# Designing a nanobody against a bacterial chemotaxis protein

The target is a bacterial chemotaxis protein, possibly a single domain of it. Its largely helical site mixes charged side chains with hydrophobic patches.

Target sequence: MSKDSKTLLVGIFDQLRVLRATVAELESVAEIEVDALRGRQTVDVDDSIHLSFMKLQDQIGEMEETLATIAEATGEIPKL

Starting nanobody: QVQLQESGGGLVQAGGSLRLSCAASGSILSIKNADWDRQAPGKQRELVATILSSGITLYADSVKGRFTISRDNAKNTVYLQMNSLKPEDTAVYYCNAFVRRGDGRARDYWGQGTQVTVSS

Modelled complex:
Amino acid sequence: MSKDSKTLLVGIFDQLRVLRATVAELESVAEIEVDALRGRQTVDVDDSIHLSFMKLQDQIGEMEETLATIAEATGEIPKL
Amino acid sequence: QVQLQESGGGLVQAGGSLRLSCAASGSILSIKNADWDRQAPGKQRELVATILSSGITLYADSVKGRFTISRDNAKNTVYLQMNSLKPEDTAVYYCNAFVRRGDGRARDYWGQGTQVTVSS
């Protein structure tokens, strides 16, 4: 693979790391806003929001794993 | 909460080896991903090595073949084995881990860093 391909690969991993941190920050903000509106009395809504963010974080993790698998298959990184 | 603590830094001569440890403590379900970054004086922080939940590892070109990232999930600890050290490896090394906490939420945590100094 070319130098440009390796640069793009590293860049995408860095962007995914930033994305997961931003998603976690959004979850924290969303939880504070929901608590302020409800006074912390509605557990079902809080659980639904948490489960949605868990799913989103899991999806980002799957993107990282898939990208790493592609990189191994193309010879950009060694297989372990 | 969760805290990360680096250890194992210090002064070493060029060609030498060090092993850094990053121990995670607190209410932890799992460590999903972990990274080592470094920052030399007057330089931007750079990614040195990463280990994914699958065990796949990625390295910066400047350390490939010399550094090895690993982890022990039973101890919630991430390691960086640094061999064939060069003066240009001199930096503060930071661990970062994406941790699923006991409450199910996943968050990034950073240690305070450990100094590595490689003399010629």

Residues are numbered sequentially along each chain, without an antibody numbering scheme. All structures and binding effects described here are computed, not measured. Each mutant is made from, and compared with, the best design so far.

## Mutant 1

What does I56K do in CDR2?

Prediction: Predicted affinity increases, and the change is kept. Ile56 lies against target Ala68 and Glu72. Lysine preserves that packing while adding a salt bridge to target Glu65 and a hydrogen bond to Thr69, although binder Ser53 loses its bond to Glu65. A long side chain with a positive tip plausibly suits this acidic stretch.

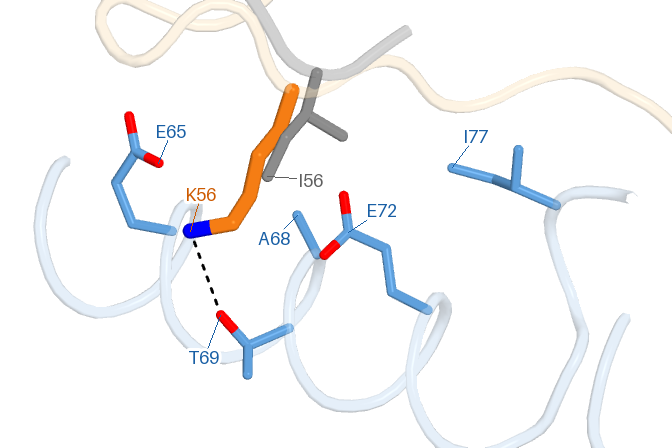
I56K near target Glu65, Ala68, Thr69 and Glu72, with the old side chain gray, the new one orange and target residues blue. Only one of the repeated predictions is pictured each time, with dashes for its possible hydrogen bonds; a bond that most other predictions lack is treated as absent in the text.

## Mutant 2

How does K32S+D103S+R105K fare?

Prediction: Predicted binding is greatly reduced. Binder Lys32 and Asp103 hardly engage the target, whereas Arg105 pairs with target Glu31 and rests on His50. The mutant has no reliable modelled placement, so contacts cannot explain the loss.

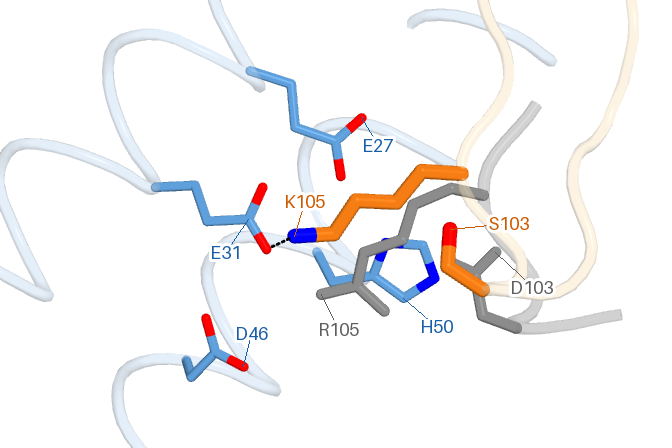
R105K and D103S with target Glu27, Glu31 and His50.

## Mutant 3

What follows from L52Y+Y59H+N96R?

Prediction: The predicted effect is strongly negative, and the binding geometry is uncertain. Leu52 sits against target Glu64 and Glu65, where tyrosine may be too bulky. Arginine at 96 might repel target Arg17 and Arg20, which Asn96 grazes. Binder Tyr59 has no stable contact to lose.

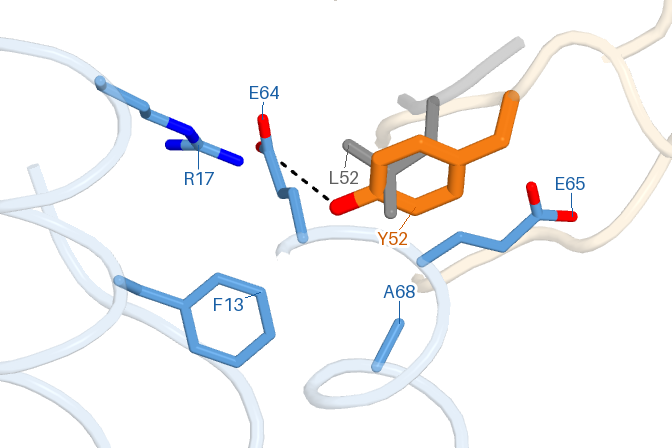
L52Y with target Phe13, Glu64 and Glu65.

## Mutant 4

How does N33S+L52Y+D108R compare?

Prediction: It is predicted to bind far more weakly, with no dependable structure. Asn33 hydrogen-bonds to target Glu64, Leu52 packs there too, and Asp108 pairs with target Arg20. Reversing the charge at 108 could turn attraction into repulsion, but any of the changes may contribute.

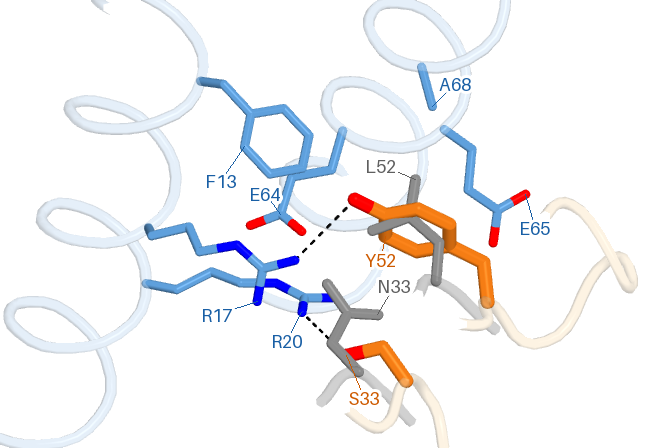
L52Y and N33S with target Phe13, Glu64 and Glu65.

## Mutant 5

What is the effect of K56I+R101L+D108E?

Prediction: Predicted affinity decreases sharply. Isoleucine cannot make Lys56's polar links to target Glu65 and Thr69, and glutamate lengthens the partner of target Arg20. Binder Arg101 has no persistent contact. Without a trustworthy modelled complex, the cause stays open.

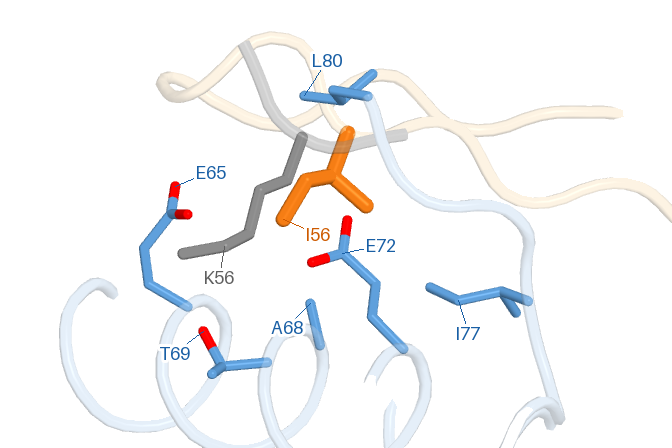
K56I with target Glu65, Thr69 and Glu72.

## Mutant 6

What does R105K do alone?

Prediction: Predicted binding is reduced. Like arginine, lysine forms a salt bridge with target Glu31 and leans on His50, and it also packs against Glu31. The contacts therefore do not explain the decline.

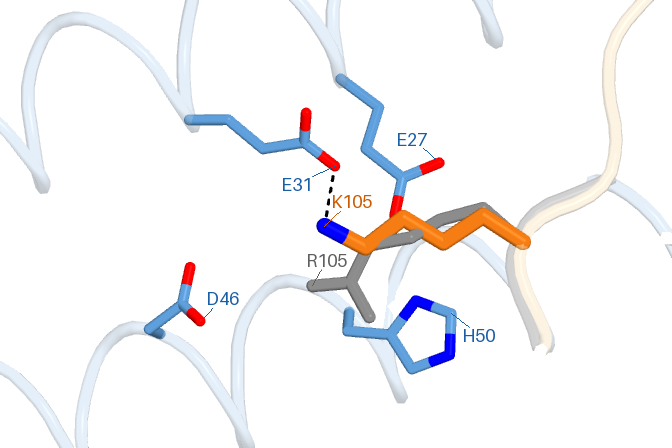
R105K with target Glu27, Glu31 and His50.

## Mutant 7

What happens with D35P+K56V+L58I?

Prediction: The predicted effect is large and negative, with no clear binding arrangement. Proline cannot replace Asp35's salt bridge to target Arg17, nor valine Lys56's bridge to target Glu65. Leu58, against target Phe13 and Ala68, changes shape too, so the blame cannot be divided.

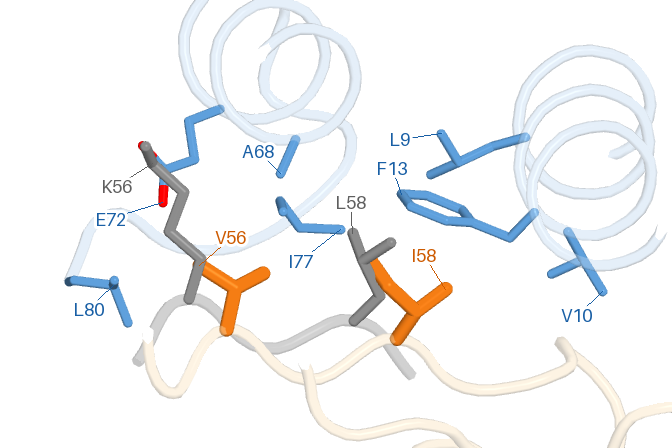
K56V and L58I with target Phe13, Ala68 and Glu72.

## Mutant 8

How does K32Y+A106L+D108E perform?

Prediction: Predicted binding is essentially unchanged, and the changes are dropped. Tyr32 reaches target Arg20. Leu106 packs against target Gln57 in place of a backbone hydrogen bond, while Glu108 trades the salt bridge with target Arg20 for contact with Ala21. Gains and losses may cancel.

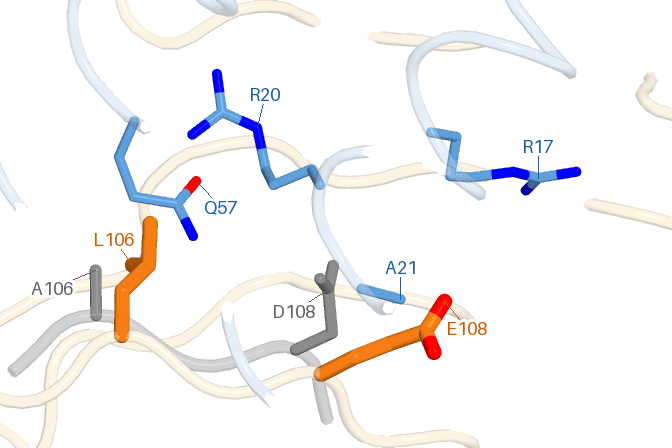
A106L and D108E with target Arg20, Ala21 and Gln57.

## Mutant 9

What comes of N33R+R105K+A106T?

Prediction: This mutant is predicted to bind more tightly and becomes the best design so far. Where Asn33 hydrogen-bonds to target Glu64, Arg33 forms a salt bridge. It also bonds to the backbone of target Phe13 and lies against Phe13 and Arg17, despite the latter's like charge.

Lys105 keeps target Glu31 and His50 as partners, Thr106 swaps a backbone bond to target Gln57 for packing, and Asp108 loses target Arg20. Since R105K alone is unfavorable, Arg33 is a plausible contributor, but this mutant does not isolate it.

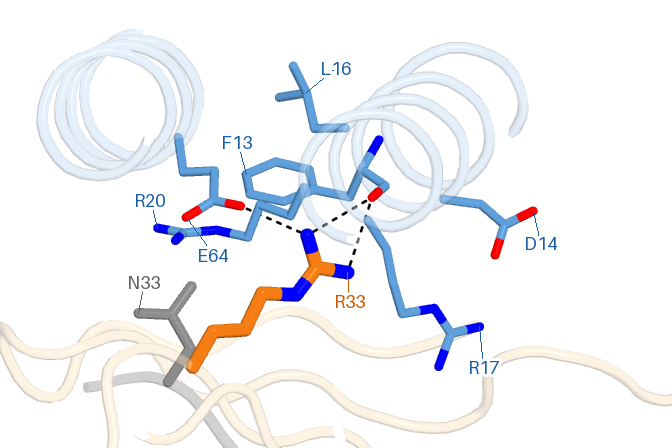
N33R with target Phe13, Arg17 and Glu64.

## Mutant 10

What does R33Y do in CDR1?

Prediction: Predicted affinity decreases steeply, and the nanobody cannot be placed reliably. Tyrosine lacks the charge to pair with target Glu64, and its rigid ring may not reproduce arginine's reach to the backbone of target Phe13.

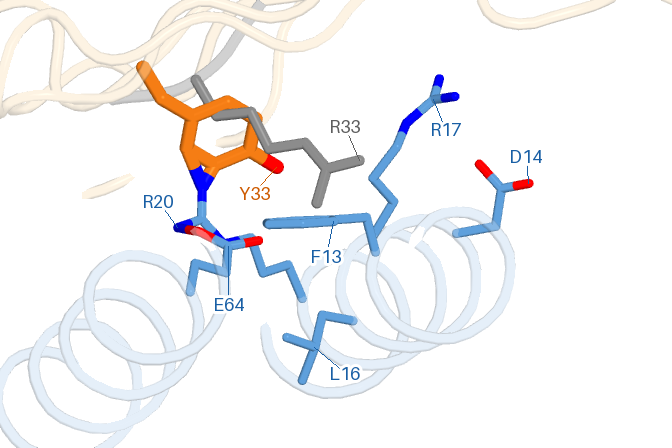
R33Y with target Phe13, Arg17 and Glu64.

## Mutant 11

How does K56N+N96R+F98A fare?

Prediction: Much weaker binding is predicted, in an uncertain orientation. Asn56 lacks the charge that pairs with target Glu65, and Arg96 puts a positive group near target Arg17. Ala98 removes a ring covering target Arg17, Arg20 and Ala21. Each could matter.

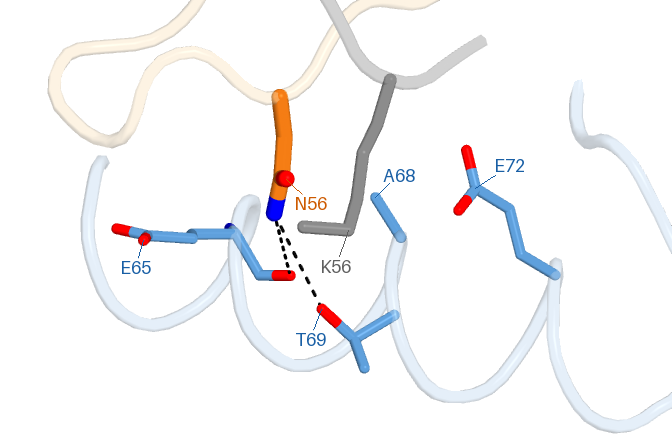
K56N with target Glu65, Ala68, Thr69 and Glu72.

## Mutant 12

What does D108E do by itself?

Prediction: The predicted effect is about neutral, so aspartate stays. Either acid at this CDR3 position only brushes target Ala21, which may explain why the extra length matters little.

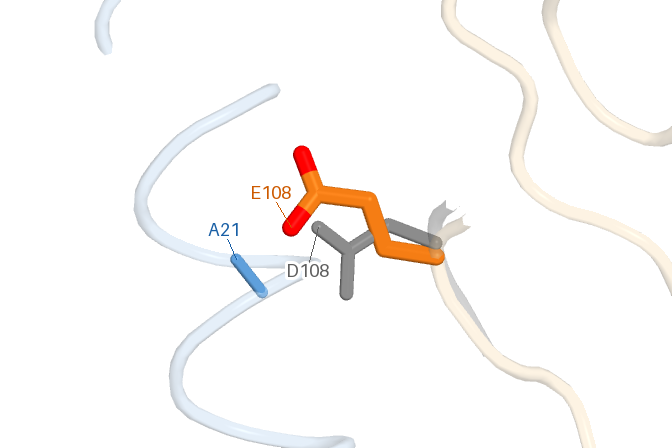
D108E with target Ala21.

## Mutant 13

What follows from L58I+G104L+D108E?

Prediction: Predicted binding is improved, and all three changes are carried forward. Ile58 retains target Phe13 but exchanges Leu9 and Val10 for Ala68 and Ile77. In CDR3, Leu104 settles against target Met54, which glycine scarcely reaches. Glu108 remains peripheral and is neutral alone, so the gain probably comes from hydrophobic fit at 58, 104 or both.

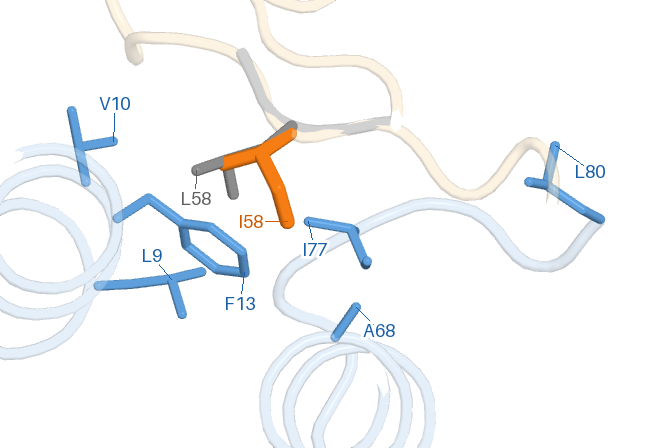
L58I with target Leu9, Val10, Phe13, Ala68 and Ile77.

## Mutant 14

How does D35L in CDR1 compare?

Prediction: It is predicted to bind much more weakly. Asp35 forms a salt bridge with target Arg17, whereas leucine finds no lasting partner. The nanobody shifts, and its Asp37 and Arg33 also lose their hold on Arg17. A new bridge from binder Glu108 to Arg17 apparently cannot compensate, suggesting that Asp35 helps position the interface.

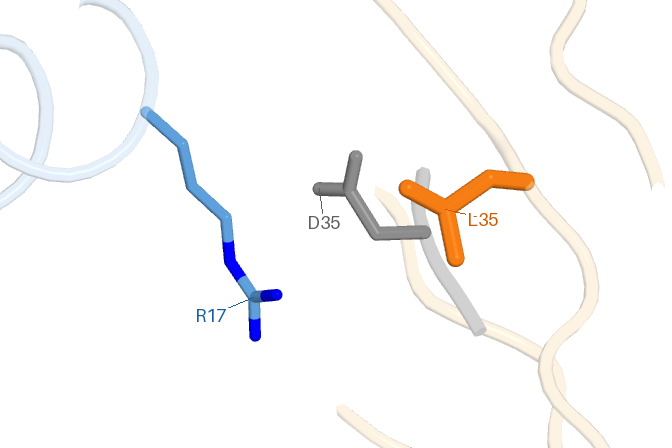
D35L with target Arg17.

## Mutant 15

What is the effect of F98P in CDR3?

Prediction: Predicted binding is heavily reduced. Phenylalanine spans target Arg17, Arg20 and Ala21, while proline reaches only Arg20. Binder Arg33 also loses its bond to the backbone of target Phe13. A broad aromatic face probably suits the target's arginines, and proline may additionally distort the loop.

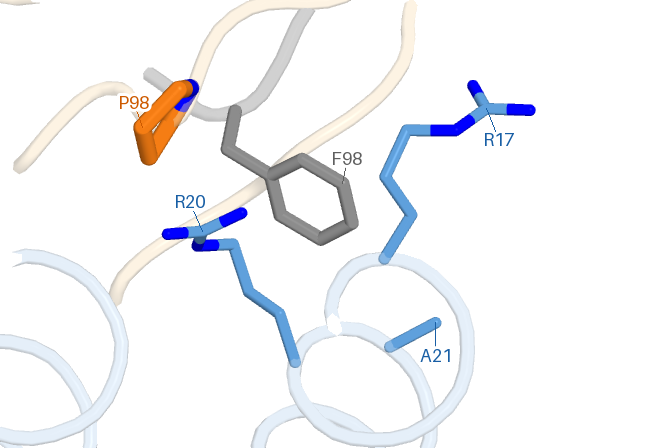
F98P with target Arg17, Arg20 and Ala21.

## Mutant 16

What happens with K56F?

Prediction: Predicted affinity holds roughly steady, and lysine is retained. Phenylalanine gives up target Glu65 and Thr69, keeps Ala68, Glu72 and Leu80, and adds Ile77. The salt bridge thus seems dispensable when hydrophobic packing replaces it.

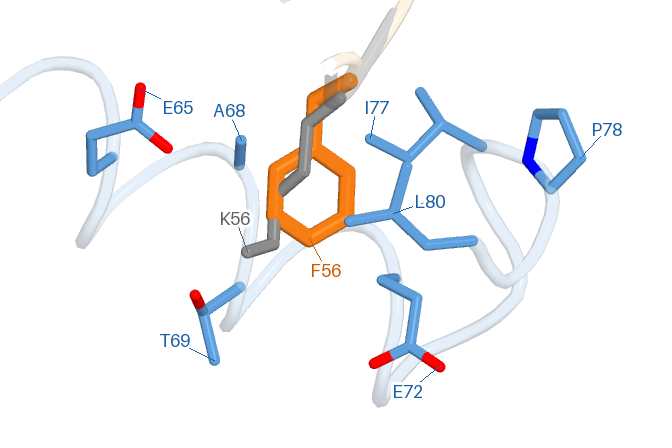
K56F with target Glu65, Ala68, Glu72, Ile77 and Leu80.

## Mutant 17

What does G55P do in CDR2?

Prediction: Predicted binding is about the same, so glycine stays. Both residues merely skim target Leu80. Binder Ser53 gains a backbone hydrogen bond with target Glu65, and Lys56 a salt bridge with target Glu72, without evident benefit.

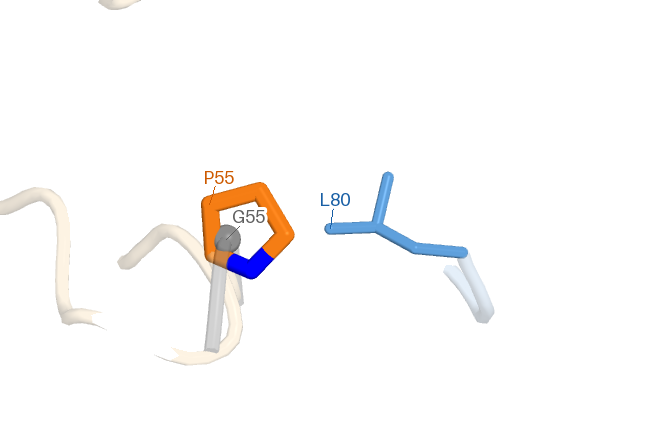
G55P with target Leu80.

## What the target wants

The best design overall is mutant 13, which carries N33R+I56K+L58I+G104L+R105K+A106T+D108E. It is predicted to bind far more tightly than the start, through a confidently modelled interface.

Final sequence: QVQLQESGGGLVQAGGSLRLSCAASGSILSIKRADWDRQAPGKQRELVATILSSGKTIYADSVKGRFTISRDNAKNTVYLQMNSLKPEDTAVYYCNAFVRRGDLKTREYWGQGTQVTVSS

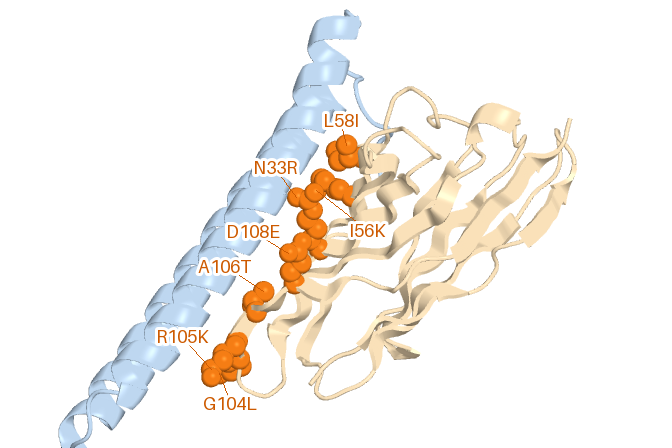
The final complex, with the target pale blue, the binder pale orange and side chains that differ from the start as orange spheres.

The predictions favor a core built on binder positions 33, 35 and 98. Arginine at 33 links target Glu64 and Phe13. Aspartate at 35, alongside framework Asp37, pairs with target Arg17. Phenylalanine at 98 covers target Arg17, Arg20 and Ala21.

Around this core, they favor lysine or phenylalanine at 56 and, on combined evidence only, isoleucine at 58 with leucine at 104. Basic residues at 100, 105 and 107 meet the target's acidic Asp58, Glu31 and Glu27. At 105, arginine beats lysine in the only direct comparison, even though the final design carries lysine. Positions 55 and 108 tolerate proline and glutamate, respectively.

The predictions argue against tyrosine at 33, leucine at 35 and proline at 98. Tyrosine at 52 and arginine at 96 or 108 are also suspect, though they appear only alongside other changes.